User: The surface this nanobody covers is a patch of helices and loops, part greasy and part positively charged, on a Shewanella helix-turn-helix domain-containing protein.

The target is: MSNQAVDPLTMYIDQHRLVTTDDILNLTGFSRSTIDRWRAKGIFPQPAFKQGGSNVWLLRDVHRWLETRISNGG

The starting nanobody, numbered sequentially rather than by an antibody scheme, is: QVQLVESGGGLAKPGGSLRLSCVATGTDEYILDFGWYRQAPGKDRELVAEITDNRRTNYADSVKGRFTISRDDAKNAVYLQMSDLKSEDTAVYYCNIEAISLTRGRLRRDFYWGQGTRVTVSS

The two are predicted to dock like this:
């Protein structure tokens, strides 16, 4: 579903891109311990799969998680 | 200014029930997690129950089957239904939230605590 009101930063995010934990930390600014704790609580999205012991997410799942929790308020 | 206001504490008899409420005001942040903690005289503060925005719950072993946590996101409120109360449930109960927001283009994570509500279960 397209959204013409999406801010420029959101428009540059490749929603089909795969991201690791390190990518998530760089994108969000949250610490690894924060992400780990949220995963343990079931708050953060589940990874799409593991590659060589590393968790991998779809960027769109992380982005959607943020969007539903961060209003585009003004 | 963010405020967490607990209510519903008081005096109960063993085997009785109380319902605690906590309402968060003064924030536009998204509340990821509500928690109830308690601190008995001479003891450390301990987690009693928590509930996530996806309604996953976690309870201390000492209260499982007796206490039930729930949340109402329309009111920014969390509740603790306390049943089959015991003298060891006597404590000050604190509401806690973990929340996130976007402020000045940066994601933030914040924790807030209430002032507490006293529960006394007479033996």
């Amino acid at each position: 579903m397209s959204n013409q009101a999406v801010d420029p930063l959101t428009m540059y995010i490749d929603q089909h891109r795969l991201v690791t934990t390190d990518d998530i930390l760089n994108l969000t600014g949250f610490s690894r311990s924060t992400i780990d704790r949220w995963r343990a609580k079931g708050i953060f999205p589940q990874p799409a799969f593991k590659q060589g012991g590393s968790n991998v997410w779809l960027l769109r799942d992380v982005h959607r998680w943020l969007e539903t929790r961060i209003s585009n308020g003004g | 200014q963010v405020q967490l206001v607990e209510s519903g504490g008081g005096l109960a008899k063993p085997g009785g029930s109380l319902r605690l409420s906590c309402v968060a005001t003064g924030t536009d942040e998204y509340i990821l997690d509500f928690g109830w903690y308690r601190q008995a005289p001479g003891k450390d503060r301990e987690l009693v129950a928590e509930i996530t925005d996806n309604r996953r719950t976690n309870y201390a072993d000492s209260v499982k089957g007796r206490f039930t946590i729930s949340r109402d996101d329309a009111k920014n409120a969390v509740y603790l239904q306390m049943s089959d109360l015991k003298s060891e449930d006597t404590a000050v109960y604190y509401c806690n939230i973990e929340a996130i927001s976007l402020t000045r283009g940066r994601l933030r994570r914040d924790f807030y605590w209430g002032q507490g509500t006293r529960v006394t279960v007479s033996s």

Reply: All structures and binding changes here are computed, and none is confirmed by measurement. Each mutant is compared with the template, the best binder so far.

User: What do Y30H and D33I, both in CDR1, do to affinity?

Reply: They raise predicted affinity, and this mutant becomes the template. H30 rests against the target's R69, as tyrosine does. I33 trades aspartate's salt bridge with the target's K41 for packing against K41 and I43. Lysine's greasy stem may suit isoleucine, though either mutation could supply the gain.

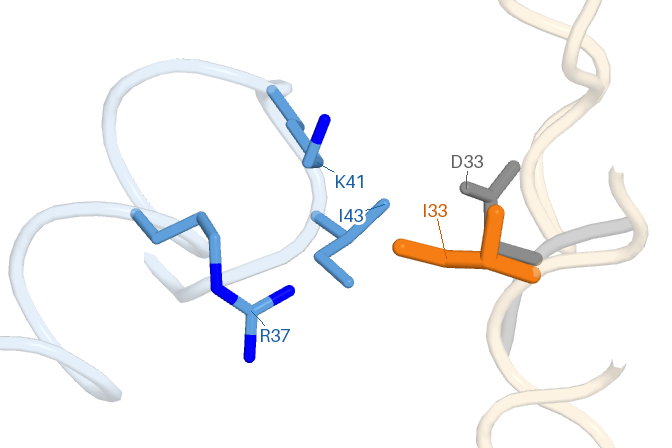
D33I beside the target's R37, K41 and I43, with the old side chain gray, the new one orange and target residues blue. Here and below, any dashes link polar atoms that lie close in one sampled model; the text goes by what most predictions agree on, which may be fewer bonds.

User: Give me a call on D53E in CDR2 with S101G in CDR3: keep, cut or indifferent?

Reply: Keep; modelled binding improves, so both join the template. E53 retains the salt bridge to the target's R69 and adds packing against it, plausibly through its extra length. Position 101 only grazes the target's I70 either way, and binder R56 leaves the target's G42. Neither mutation can be credited alone.

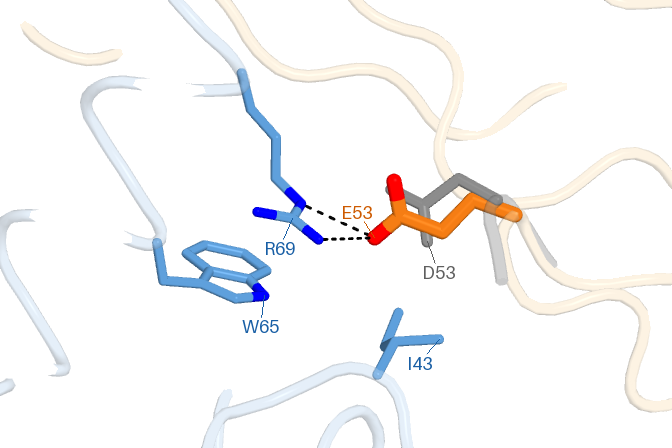
D53E with the target's I43, W65 and R69.

User: Is binding preserved with R109H in CDR3?

Reply: Preserved and improved, by prediction, and H109 is carried forward. Both side chains lie against the target's F30, T34 and W38. Arginine also hydrogen-bonds to T34, but brings positive charge near the target's R37. Mostly neutral histidine probably relieves that repulsion, outweighing the lost bond. Binder I100 also gains contact with the target's F30.

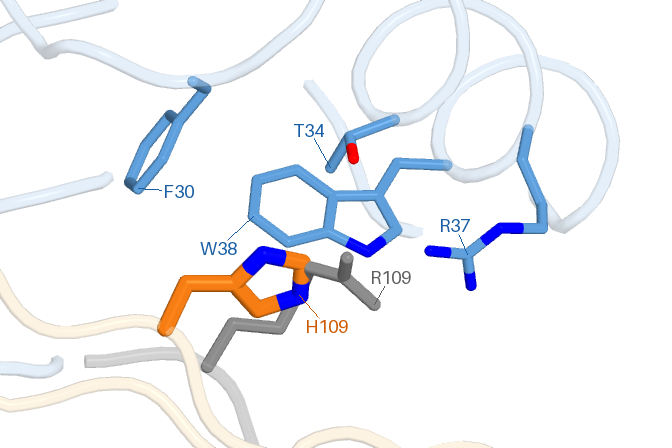
R109H with the target's F30, T34, R37 and W38.

User: Do E53G and CDR3's L107V improve complementarity?

Reply: No, predicted binding worsens, and the template stays. Glycine forfeits the salt bridge to the target's R69. L107 spans the target's T28, L66 and I70, whereas the shorter valine meets only F30. Either loss could be responsible.

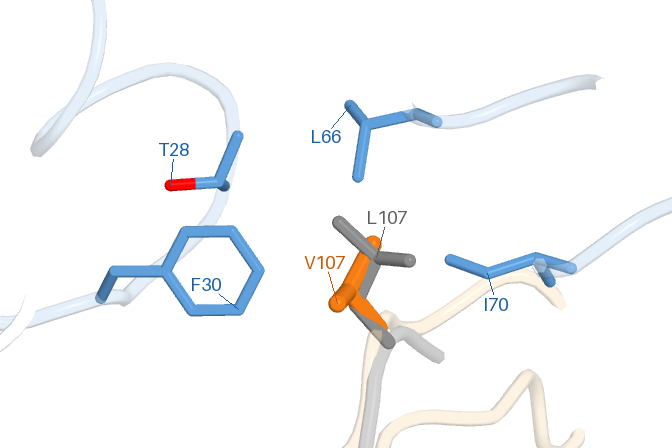
L107V with the target's T28, F30, L66 and I70.

User: Characterise the effect of E53Y with L107A.

Reply: Strongly unfavourable in the prediction, so neither is kept. Y53 hydrogen-bonds to the target's W65 and I43 backbone and lies against I43 and R69, but the salt bridge is gone. A107 reaches only the target's F30, and binder L32 shifts from W65 toward R69. The new contacts apparently cannot repay the lost charge pairing and hydrophobic coverage.

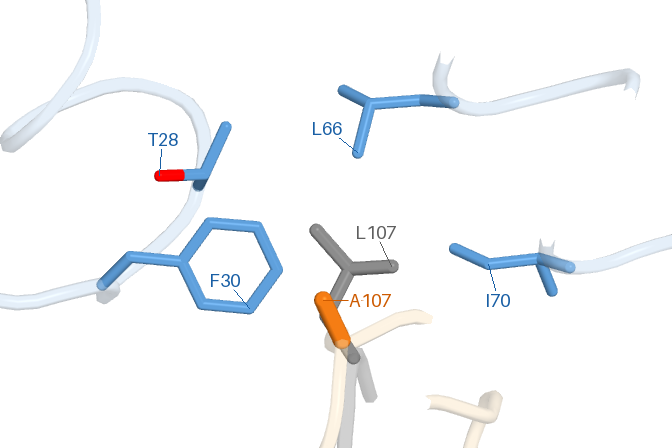
L107A with the target's T28, F30, L66 and I70.

User: Would you expect CDR1's D28E, together with E53P, to loosen the hold?

Reply: Yes, the modelled hold loosens greatly, and the template stands. Either acid at 28 just brushes the target's G73 and G74. P53 touches the target's I43 instead of pairing with R69, and binder L32 loses W65. Proline is the likelier cause, since it removes the charge and may constrain the loop.

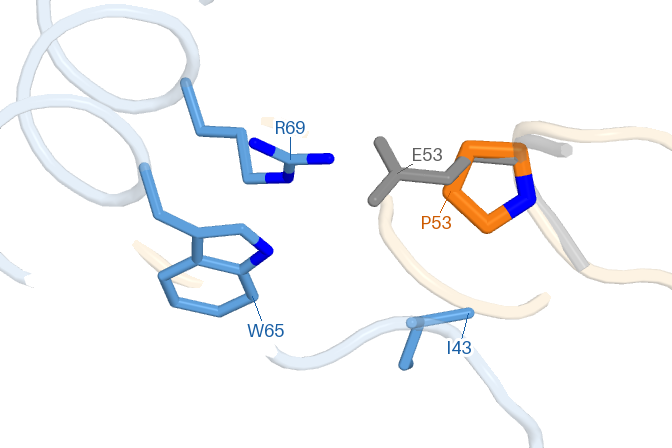
E53P with the target's I43, W65 and R69.

User: What does L32Y in CDR1 do to affinity?

Reply: It sharply lowers predicted affinity and is dropped. L32 nestles against the target's W38 and W65, while the tyrosine mutant has no reliable placement on the target. A large ring with a hydroxyl probably fits poorly beside those tryptophans.

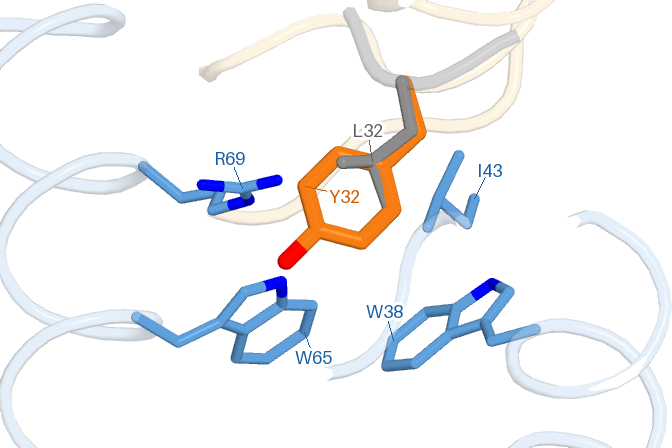
L32Y with the target's W38, I43, W65 and R69.

User: Keep or cut H30Y with I33E?

Reply: Cut; computed binding worsens. Y30 still leans on the target's R69. E33 forms a salt bridge with the target's K41 but gives up I43. Binder E50 already pairs with K41, so a second acid may add little. This echoes the starting design, again without separating the two positions.

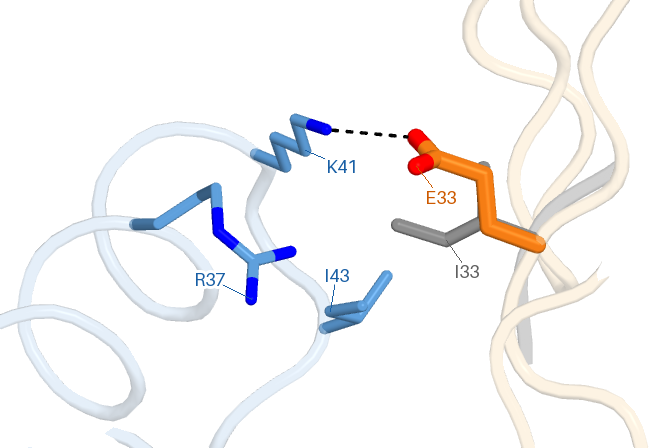
I33E with the target's R37, K41 and I43.

User: Does binding survive E29S with L32V, both in CDR1?

Reply: It is predicted to weaken, so the template remains. Position 29 has no lasting target contact either way. V32 touches the target's I43 in place of W38 and W65, suggesting that valine is too short to reach the tryptophans, although E29S could contribute.

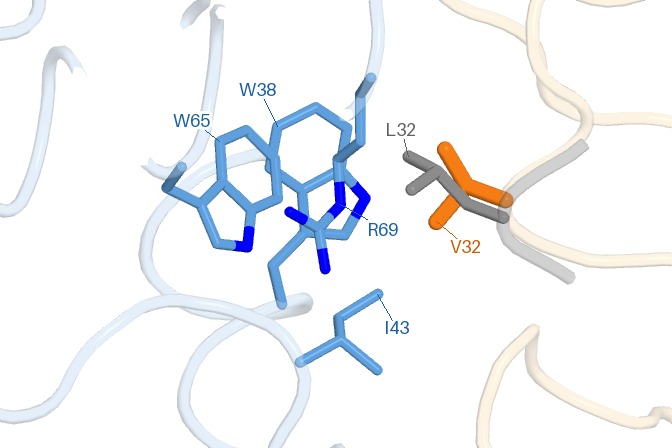
L32V with the target's W38, I43, W65 and R69.

User: Do I100F and L107F in CDR3 make a better fit?

Reply: No, modelled binding worsens, and both are discarded. F100 keeps the target's F30, W38, W65 and R69 and adds L66. F107 keeps the target's T28, L66 and I70 and adds F30. Yet binder L32 loses W65. The two rings may crowd the patch, so broader contact need not mean better fit.

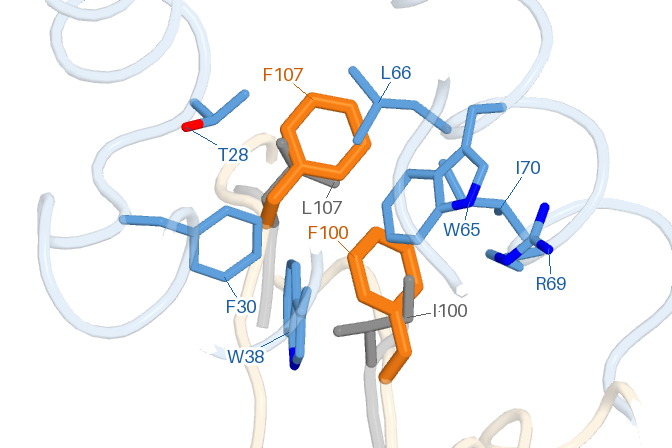
I100F and L107F with the target's T28, F30, W38, W65, L66, R69 and I70.

User: How would you characterise E50Q with E53W, both in CDR2?

Reply: Very unfavourable for predicted binding; the template is unchanged. Q50 reduces the salt bridge with the target's K41 to a hydrogen bond. W53 lies against the target's I43 and R69 and bonds to the I43 backbone, but cannot pair charges. Binder H30 gains a hydrogen bond to R69, while binder L107 loses I70. Removing two acids from a positive surface probably dominates.

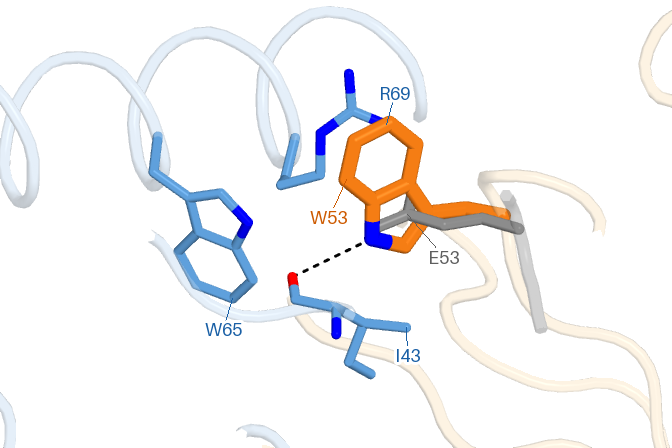
E53W with the target's I43, W65 and R69.

User: Would G101R loosen the binder's grip?

Reply: Yes, it is predicted to loosen, so glycine stays. Both residues only skim the target's I70, and the contacts don't explain the loss. Altered loop shape or added positive charge could be involved.

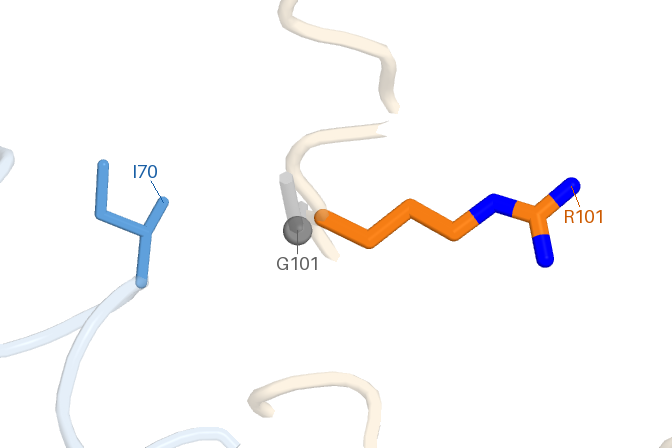
G101R with the target's I70.

User: What does L32K do to affinity?

Reply: Predicted affinity falls steeply, and leucine stays. No dependable arrangement of the complex emerges. Lysine would put a charge against the target's W38 and W65, near the positive R69, where leucine's hydrocarbon presumably sits more comfortably.

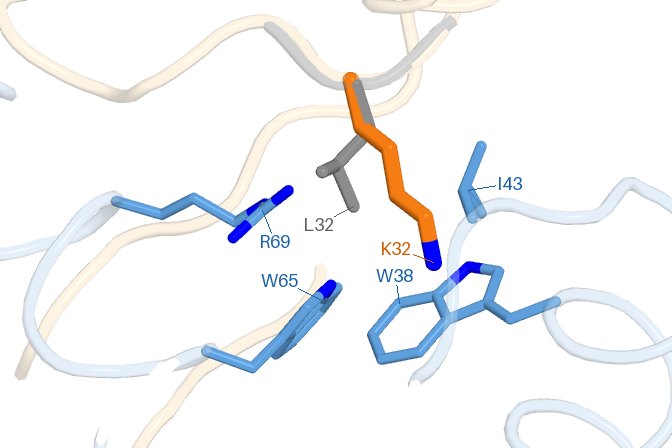
L32K laid onto the template's pose, with the target's W38, I43, W65 and R69.

User: What is your call on G105D in CDR3?

Reply: Indifferent; computed binding is about flat, and the template keeps glycine. Neither residue holds a contact with the target, so the added charge probably faces solvent.

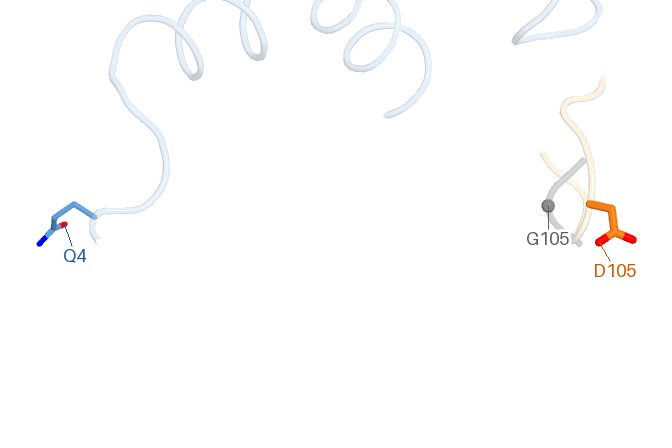
G105D with the target's Q4.

User: Is binding preserved with D28T?

Reply: Yes, essentially preserved in the prediction, with no gain to carry forward. Threonine, like aspartate, only brushes the target's G73 and G74, so the charge at this edge appears dispensable.

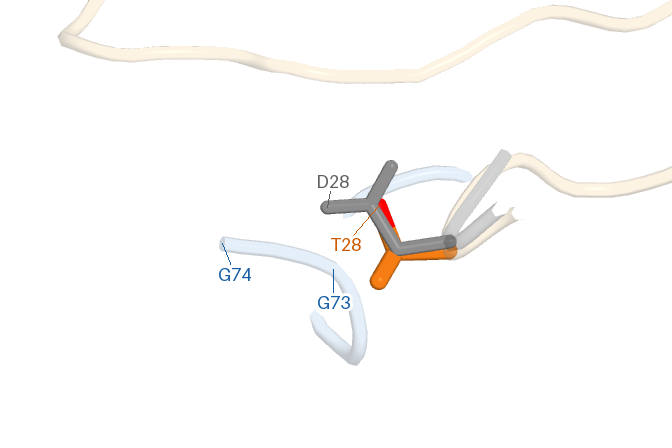
D28T with the target's G73 and G74.

User: Does R56Y in CDR2, with H109E, improve complementarity?

Reply: No, predicted binding worsens, and neither is adopted. R56 rests on the target's K41, while Y56 makes only glancing contact with K41 and G42. E109 retains the target's F30, T34 and W38 and hydrogen-bonds to T34, but forms no salt bridge with R37. Weaker packing at 56 or an acid against aromatic rings could explain the loss.

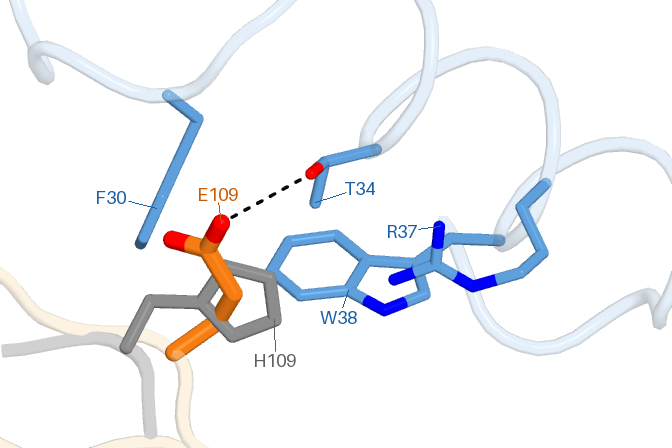
H109E with the target's F30, T34, R37 and W38.

User: Characterise D28L with H109M.

Reply: Unfavourable: modelled binding suffers, and the template holds. L28 loses even the faint touch on the target's G73 and G74. M109 keeps the target's F30 and W38 but loses T34, and binder I100 leaves R69. Histidine's ring may fill this spot better, though D28L clouds that inference.

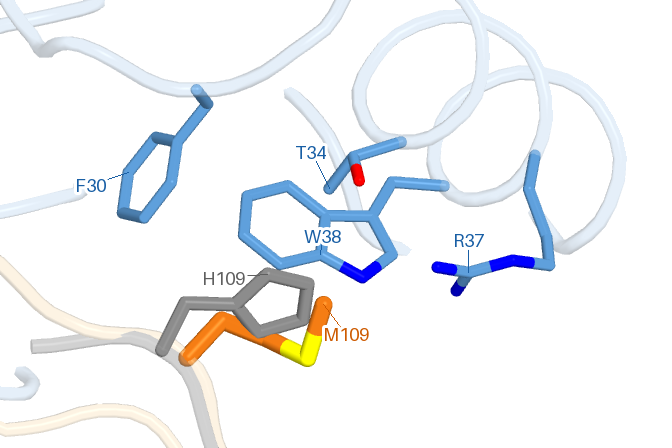
H109M with the target's F30, T34, R37 and W38.

User: Would you expect D28Y with I100Q to weaken the hold?

Reply: Yes, severely by prediction, so both are left out. The mutant cannot be placed reliably on the target. D28 is peripheral, whereas I100 sits among the target's F30, W38, W65 and R69. A polar amide in that greasy centre is the likelier cause, although the two are not separated.

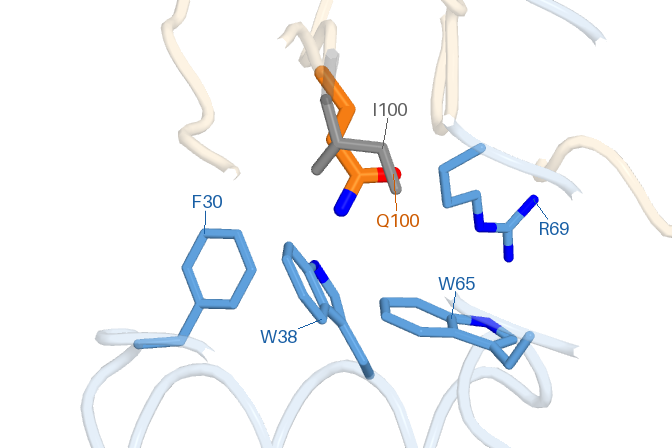
I100Q with the target's F30, W38, W65 and R69.

User: What do E98F and I100E in CDR3 do to affinity?

Reply: They greatly lower predicted affinity and are not kept. In the template, E98 forms a salt bridge with the target's R37 and a hydrogen bond to W38. The mutant binds in a different pose, with E100 taking over those partners and F98 meeting the target's I70. This suggests that the positions of acid and hydrophobe help set the binder's orientation.

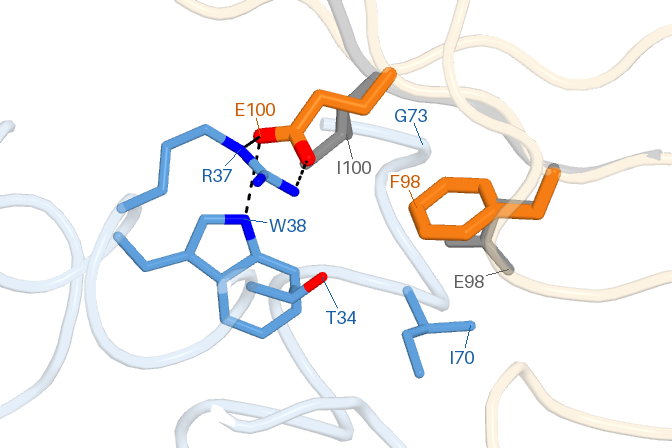
I100E and E98F with the target's T34, R37, W38, I70 and G73, the template laid onto the mutant's pose.

User: Which design comes out best, and what does this target want?

Reply: The best carries Y30H, D33I, D53E, S101G and R109H. Its predicted binding is far better than the starting design's, and its interface is modelled with confidence.

Its sequence is: QVQLVESGGGLAKPGGSLRLSCVATGTDEHILIFGWYRQAPGKDRELVAEITENRRTNYADSVKGRFTISRDDAKNAVYLQMSDLKSEDTAVYYCNIEAIGLTRGRLRHDFYWGQGTRVTVSS

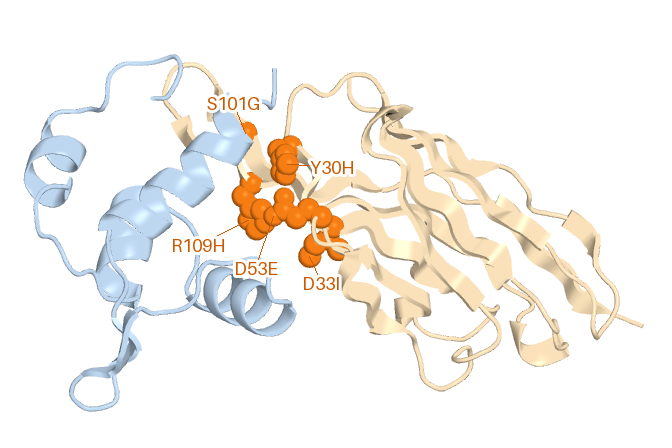
The final complex, with the target pale blue, the binder pale orange and side chains that differ from the start as orange spheres.

The predictions favour a hydrophobic centre of medium-sized aliphatic side chains: binder L32 and I100 against the target's W38 and W65, and binder L107 across its T28, L66 and I70. Around that centre they favour acids, with binder E50, E53 and E98 pairing with the target's K41, R69 and R37 respectively. Histidine suits binder position 109, beside the target's F30 and W38. Binder H30, I33 and G101 are also favoured, though each enters with a partner mutation. Binder positions 28 and 105 tolerate the single changes tried.

The predictions disfavour shrinking, enlarging or adding polarity to the central side chains, giving up those three salt bridges, and placing arginine at binder position 101 or 109.